# Mutations in a nanobody against a CdiI immunity protein

The target is a CdiI immunity protein domain-containing protein from Sphingobacteriaceae.

Target sequence: MITIFYEHGNIDVSIWTDRLGALFLKYRTVEEAEAEFPRLVDDKKTAEGKVAIDEYIDGLEQFVKNWYEDRCDKYEFDTDQ

Starting nanobody, numbered sequentially along the chain: QVQLVESGGGLVQAGGSLRLSCAASGFTYGVWRMEWYRQAPGKEREGVAGIFNIGHGTRYADSVKGRFTISRDNAKNTVYLQMNSLKPEDTAVYYCNVRILILGEGSPSYWGQGTQVTVSA

Co-folded model of the target and the binder:
Amino acid sequence: MITIFYEHGNIDVSIWTDRLGALFLKYRTVEEAEAEFPRLVDDKKTAEGKVAIDEYIDGLEQFVKNWYEDRCDKYEFDTDQ
Amino acid sequence: QVQLVESGGGLVQAGGSLRLSCAASGFTYGVWRMEWYRQAPGKEREGVAGIFNIGHGTRYADSVKGRFTISRDNAKNTVYLQMNSLKPEDTAVYYCNVRILILGEGSPSYWGQGTQVTVSA
């Protein structure tokens, strides 16, 4: 479950939620009036600040893209993973 | 700790059906995929079916299309493989694999222990 905690006046949260929605991901947003920075929580892991959140969503987008664009015929065994 | 437990294997006559389960625990991540693989004695392990936990992403090996159906129950973190019209050639150990996008750790994968499926003529 992805939860984005954001500070009052944050202008990035709608951009992040649009990106998550485009991936068909479930998410929650929670305003924390006294927070200085946004954070994204996924399970027990946290991305703190805009840069870390942007990088995490970039990774999600790439992971989804790889699933749909994977050339494969690769229902063969992933070796040594 | 991520753990996968396969179940539902067994002995069945040709033309019969089995339903495999892969129960996952130790994660609640937003993005993951699960895949069933199988390995018969003396053969390479091969992919059978895969499912993504978002949207409608499913995949099947050509040898099982129309006979096998992969599905998931997100509430239980469990993936199912419904195997119909089984043939002796489907005899193998069936493994589940999950690949999870973990924040700060990339996209590691985890394997279950396998469950034996034996299809008699």

All structures and outcomes described here are model predictions, and none was measured in an experiment.

## Glycine 50 to methionine

Mutating glycine 50 to methionine in CDR2 reduced predicted binding. The glycine had only grazed the target's Trp67 and Tyr75, and the mutant could not be placed confidently on the target. There may have been no room for a long side chain. The starting design remained the incumbent.

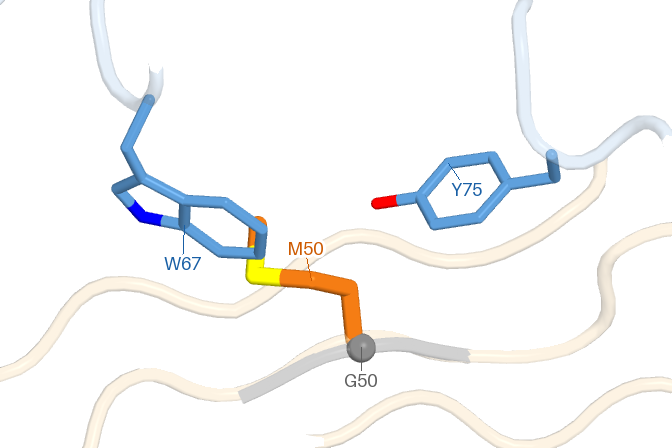
Glycine 50 to methionine, laid onto the earlier pose near target Trp67 and Tyr75, with the old side chain gray, the new one orange and target residues blue. Only one of the repeated predictions is pictured each time, with dashes for its possible hydrogen bonds; the discussion ignores those that don't recur across predictions.

## Arginine 99 to threonine

With arginine 99 changed to threonine in CDR3, predicted binding was about unchanged. Arginine had rested against the target's Phe63, whereas threonine met Trp67 in a different binding pose. The arginine therefore seemed dispensable, although the new pose complicated the comparison. The incumbent was kept.

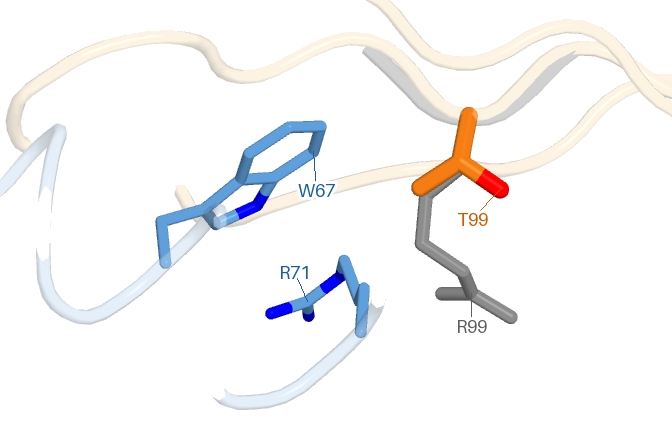
Arginine 99 to threonine near target Trp67 and Arg71, with the old binder laid onto the new pose.

## Glycine 50 to leucine

The mutant carrying glycine 50 to leucine underperformed in silico and was dropped. As with methionine, the glycine's faint contact with the target's Trp67 and Tyr75 gave way to an uncertain pose. Both a flexible and a branched hydrophobic residue had now fared poorly, suggesting that this position needed to stay small.

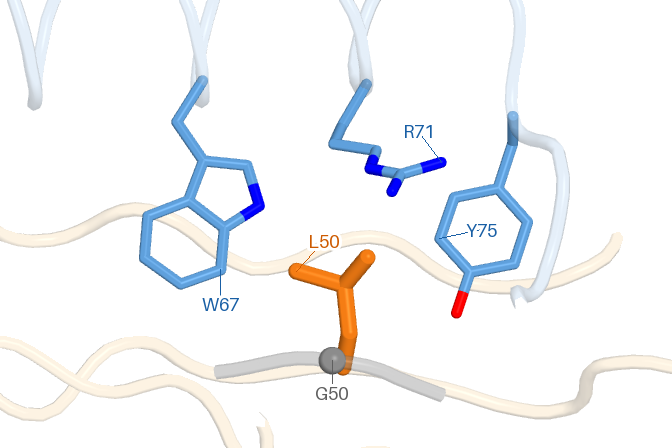
Glycine 50 to leucine, with target Trp67, Arg71 and Tyr75.

## Leucine 103 to isoleucine

Changing leucine 103 to isoleucine in CDR3 sent computed binding up sharply. Leucine had lain against the target's strand residues Lys45, Thr46 and Ala47 and its helical Tyr56. Isoleucine kept these partners and also reached Asp42. Because the two residues are isomers, the gain probably came from shape: branching nearer the backbone may have fitted this surface more closely. This mutant became the incumbent.

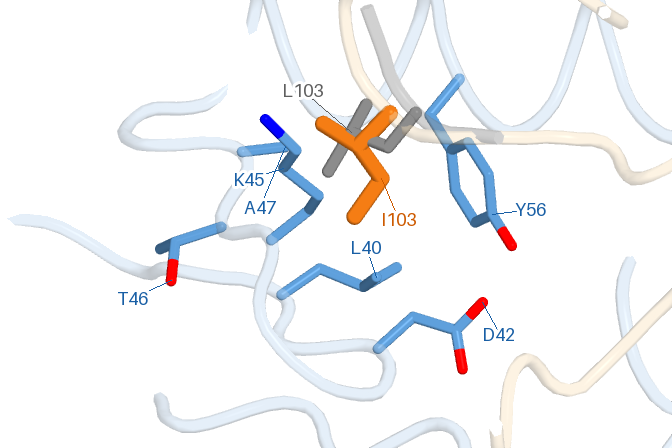
Leucine 103 to isoleucine, with target Leu40, Asp42, Lys45, Thr46, Ala47 and Tyr56.

## Glycine 47 to isoleucine and leucine 101 to histidine

Glycine 47 to isoleucine in the framework, combined with leucine 101 to histidine in CDR3, improved predicted binding. Histidine preserved the leucine's packing against the target's Tyr56, Leu60 and Phe63, added Gly59, and hydrogen-bonded to the backbone of Leu60. Its ring, able both to pack and to bond, plausibly suited this helix. Ile47 had no lasting target contact, where glycine had brushed Tyr75 and Phe77.

Elsewhere, the binder's His56 gained a hydrogen bond to the target's Leu23 backbone and contacts with Phe24 and Val64, while the binder's Arg59 left the target's Tyr75. Neither mutation could be credited alone, and both were carried forward.

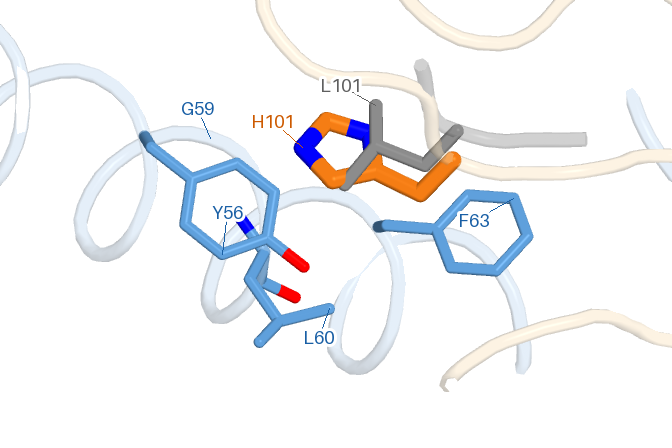
Leucine 101 to histidine, with target Tyr56, Gly59, Leu60 and Phe63.

## Tyrosine 29 to arginine and arginine 99 to isoleucine

The mutant with tyrosine 29 to arginine in CDR1 and arginine 99 to isoleucine in CDR3 was far inferior by the score. Tyrosine had spanned the target's Asp42, Asp43 and Lys45. Arginine touched only Asp43 and formed no salt bridge, while Ile99 still met Phe63. The pose shifted, costing the binder's Gly30 its hydrogen bond to Asp42 and the binder's His56 its hold on Leu23 and Phe24. The lost aromatic ring was a plausible but unproven cause. The incumbent stood.

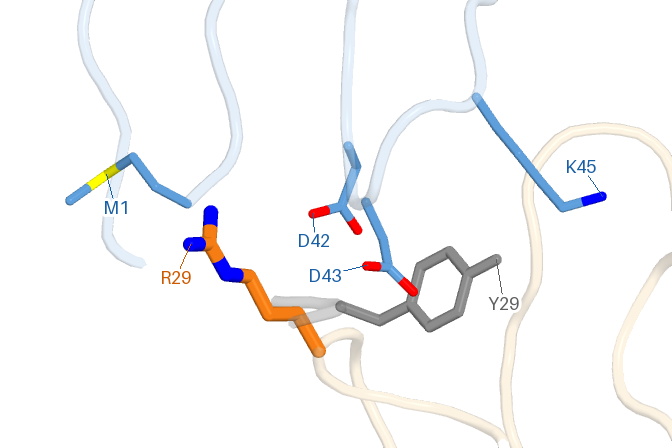
Tyrosine 29 to arginine, with target Met1, Asp42, Asp43 and Lys45.

## Phenylalanine 27 to isoleucine and serine 107 to valine

Computed binding went down when phenylalanine 27 became isoleucine in CDR1 and serine 107 became valine in CDR3. Valine lay on the target's Phe63 as serine had, but Ile27 gave up the phenylalanine's marginal contact with Asp43. The binder's neighboring Thr28 traded its backbone hydrogen bond to Asp43 for simple packing, hinting at a disturbed CDR1. Neither mutation was retained.

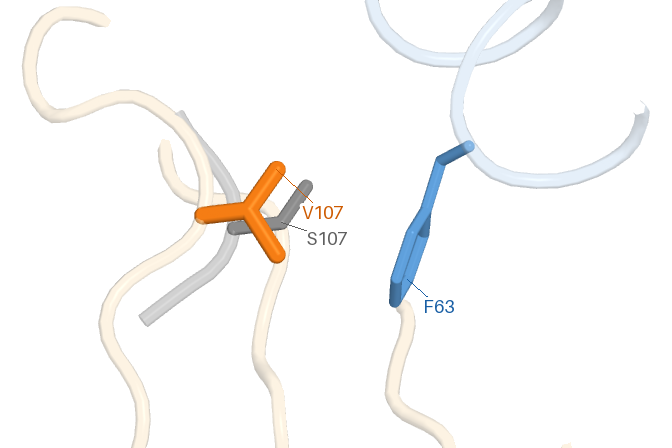
Serine 107 to valine, with target Phe63.

## Glycine 55 to tryptophan

Glycine 55 to tryptophan in CDR2 reduced predicted binding. Where glycine had hardly reached the target's Phe24, tryptophan packed against Phe24 and Tyr68 and hydrogen-bonded to the Leu23 backbone. However, the binder's His56 lost its own bond to that backbone, along with its contacts with Phe24 and Val64. The new contacts apparently displaced better ones, and the incumbent was kept.

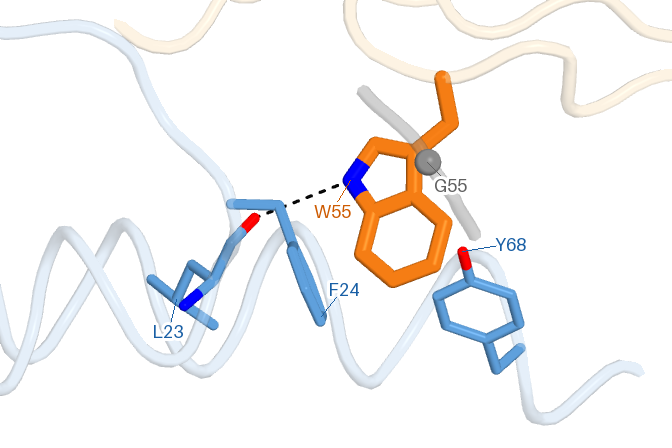
Glycine 55 to tryptophan, with target Leu23, Phe24 and Tyr68.

## Valine 48 to phenylalanine and serine 107 to glutamine

A mutant pairing valine 48 to phenylalanine in the framework with serine 107 to glutamine in CDR3 outperformed the incumbent in silico. Position 48 made no persistent target contact before or after, and glutamine, like serine, rested on the target's Phe63. The pose shifted, but the contacts offered no clear explanation for the gain. Both mutations entered the new incumbent.

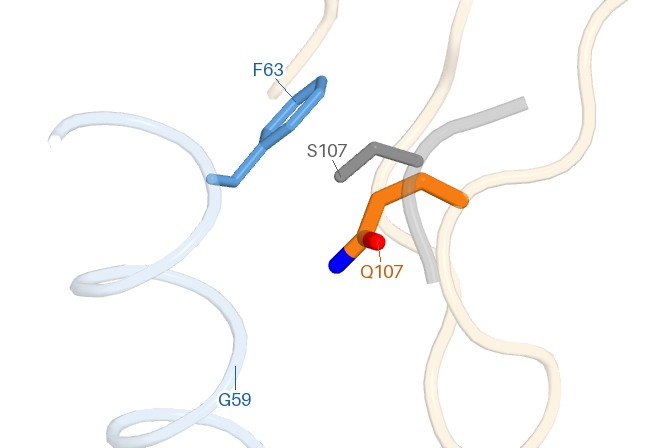
Serine 107 to glutamine, with target Gly59 and Phe63.

## Phenylalanine 27 to asparagine and phenylalanine 52 to threonine

Predicted binding fell steeply with phenylalanine 27 to asparagine in CDR1 and phenylalanine 52 to threonine in CDR2. Phe52 had covered the target's helical Phe63, Val64 and Trp67, of which the smaller threonine retained only Trp67. Asn27 hydrogen-bonded to the target's Asp43, but in the shifted pose the binder's Thr28 lost its bonds to that residue and Tyr29 slipped off Asp42.

The binder's Glu35 gained a salt bridge to the target's Arg71, which also came close to the like charge of the binder's Arg33. The new polar contacts seemed a poor exchange for what was lost, and the mutant was discarded.

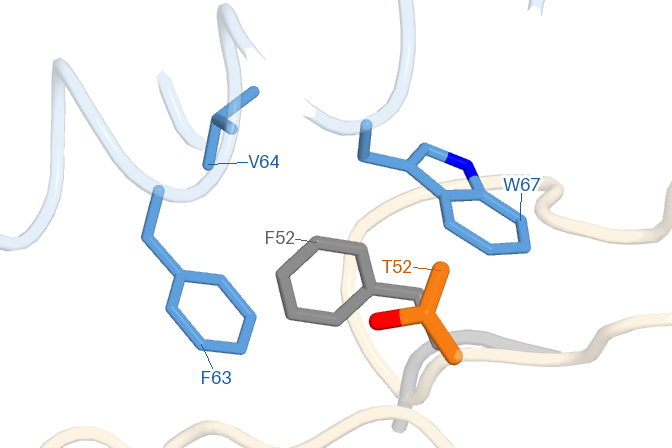
Phenylalanine 52 to threonine, with target Phe63, Val64 and Trp67.

## Phenylalanine 27 to tryptophan and isoleucine 54 to glycine

Phenylalanine 27 to tryptophan in CDR1, together with isoleucine 54 to glycine in CDR2, gave a mutant inferior by the score. Tryptophan found no stable partner. Ile54 had lightly touched the target's Leu23, Phe24, Leu25, Leu60 and Val64, and glycine no longer reached the last two. The binder's His56 also stopped packing against Leu23. Even loose hydrophobic cover may have been useful here. The incumbent was unchanged.

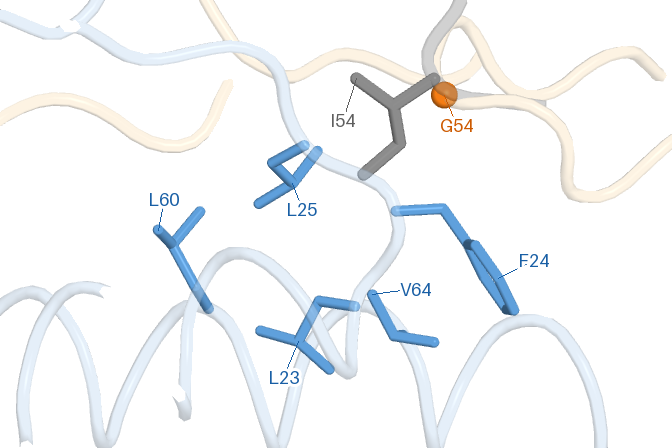
Isoleucine 54 to glycine, with target Leu23, Phe24, Leu25, Leu60 and Val64.

## Isoleucine 51 to tyrosine and isoleucine 54 to alanine

The CDR2 mutations isoleucine 51 to tyrosine and isoleucine 54 to alanine greatly reduced predicted binding. Tyrosine, like the isoleucine before it, merely skimmed the target's Trp67, and Ala54 fell short of Leu60 and Val64. The binder's His56 lost its packing on Leu23, and His101 its hydrogen bond to the Leu60 backbone. Shortening residue 54 had again accompanied a decline, though never as a single mutation. The pair was dropped.

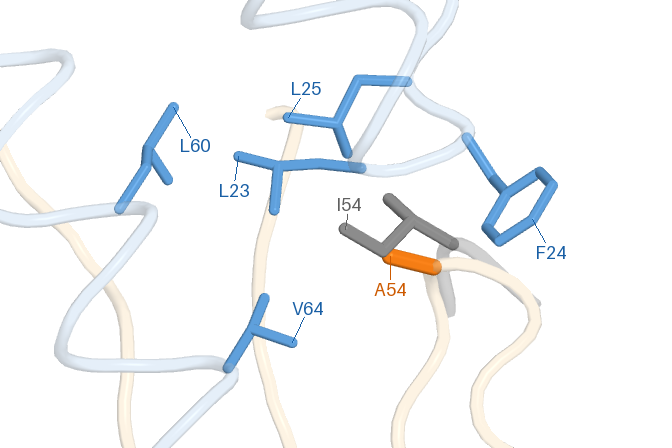
Isoleucine 54 to alanine, with target Leu23, Phe24, Leu25, Leu60 and Val64.

## Tyrosine 29 to phenylalanine

With tyrosine 29 changed to phenylalanine in CDR1, computed binding went down sharply. The ring still lay against the target's Asp42, Asp43 and Lys45, but the pose moved. The binder's Thr28 lost its backbone hydrogen bond to Asp43 and its His56 let go of Leu23, although Gln107 gained a bond to the target's Gly59 backbone. Only a hydroxyl had been removed. It may have suited this charged patch, but no hydrogen bond of its own was evident to explain so large a loss. Tyrosine was retained.

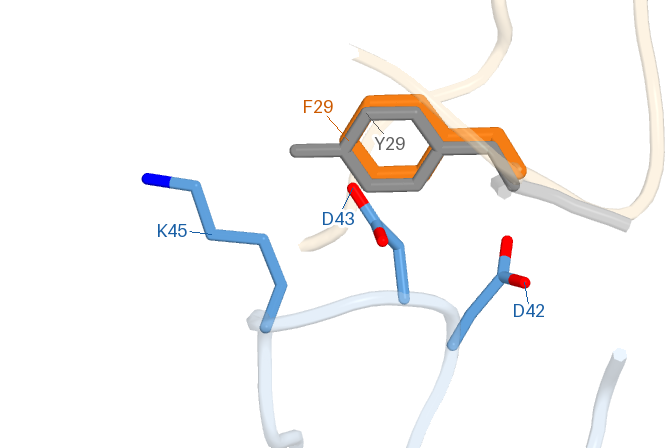
Tyrosine 29 to phenylalanine, with target Asp42, Asp43 and Lys45.

## Histidine 101 to leucine and isoleucine 103 to leucine

Reverting histidine 101 to leucine and isoleucine 103 to leucine gave a mutant that underperformed heavily in silico. Histidine's hydrogen bonds to the backbone of the target's Tyr56 and Leu60 disappeared. In a different pose, Leu101 lay on Phe63, Val64 and Trp67, while Leu103 met Leu25, Leu60 and Phe63, abandoning the strand residues that isoleucine had covered. Together, the incumbent's two residues appeared to hold CDR3 in register, and both were kept.

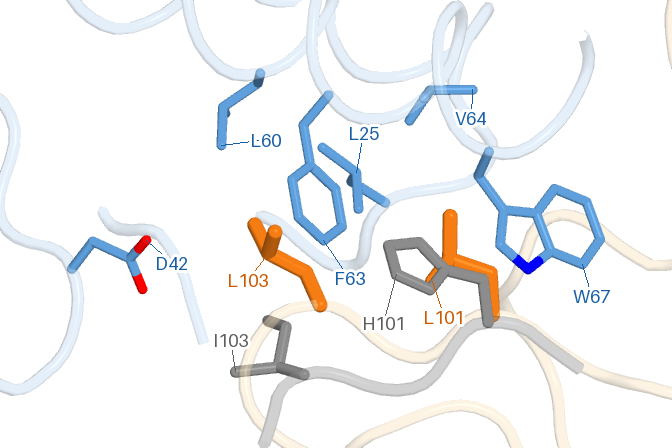
Histidine 101 to leucine and isoleucine 103 to leucine, with the old binder laid onto the new pose near target Leu25, Asp42, Leu60, Phe63, Val64 and Trp67.

## Glutamine 107 to serine

Returning glutamine 107 to serine reduced predicted binding. Both side chains touched the target's Phe63, and the pose shifted. Since the binder's Phe48 stayed in place, this mutant isolated a contribution from glutamine, whose greater length may have covered the aromatic ring better. The incumbent stood.

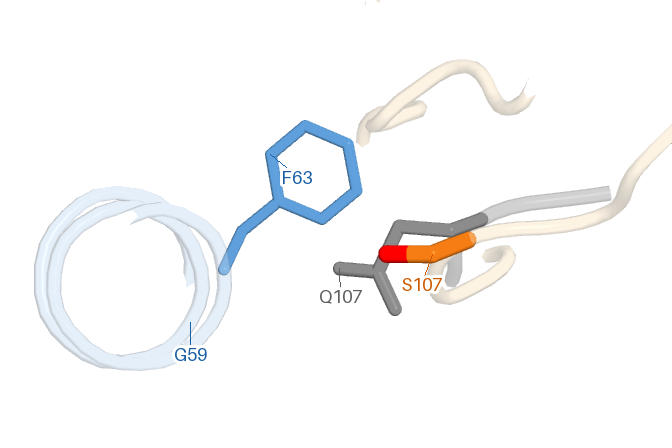
Glutamine 107 to serine, with target Gly59 and Phe63.

## Tyrosine 29 to arginine and phenylalanine 52 to glutamate

Tyrosine 29 to arginine in CDR1, with phenylalanine 52 to glutamate in CDR2, was far inferior by the score. Arginine left the target's Asp42, Asp43 and Lys45 and only grazed Met1. Glutamate kept Trp67 but lost Phe63 and Val64, a hydrophobic surface likely to disfavor a charge. As the pose shifted, the binder's Thr28, Gly30 and His56 each lost a hydrogen bond. The mutant was not adopted.

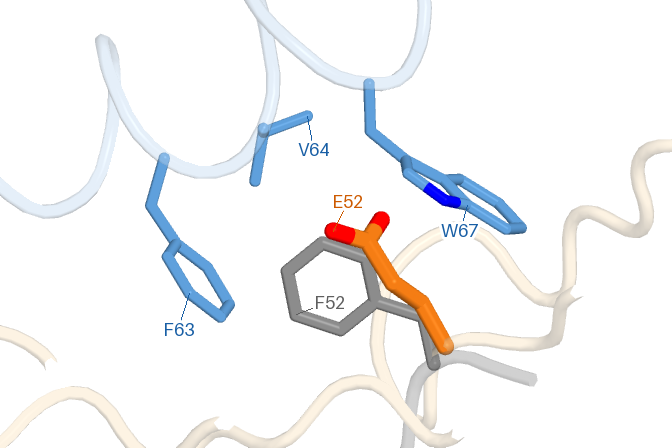
Phenylalanine 52 to glutamate, with target Phe63, Val64 and Trp67.

## What the target favors

The best design carried Ile47, Phe48, His101, Ile103 and Gln107. Its predicted binding was far better than that of the starting nanobody, and its interface was modelled with confidence.

Final sequence: QVQLVESGGGLVQAGGSLRLSCAASGFTYGVWRMEWYRQAPGKEREIFAGIFNIGHGTRYADSVKGRFTISRDNAKNTVYLQMNSLKPEDTAVYYCNVRIHIIGEGQPSYWGQGTQVTVSA

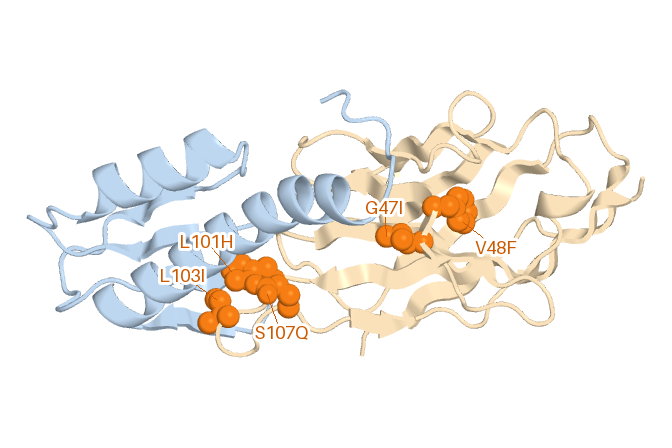
The final complex, with the target pale blue, the binder pale orange and side chains that differ from the start as orange spheres.

The predictions favored hydrophobic cover over the target's Phe63, Val64 and Trp67, centered on the binder's aromatic Phe52, with Val31, Arg33 and Arg59 alongside and glutamine preferred to serine at 107. In CDR3, they favored isoleucine at 103 against the target's strand residues and Tyr56, and a ring able to hydrogen-bond to the helix backbone, as His101 did. The binder's Glu105 paired with the target's Lys45.

At the target's Asp42, Asp43 and Lys45, the preferred arrangement was the binder's Tyr29, hydroxyl included, flanked by hydrogen bonds from Thr28 and Gly30. Near the target's Leu23 and Phe24, it was an undisturbed binder His56.

The predictions disfavored bulk at binder positions 50 and 55 and replacement of Tyr29. Less certainly, because these mutations came in pairs, they also disfavored replacing Phe27, shortening Ile54, and placing a small polar or charged residue at 52.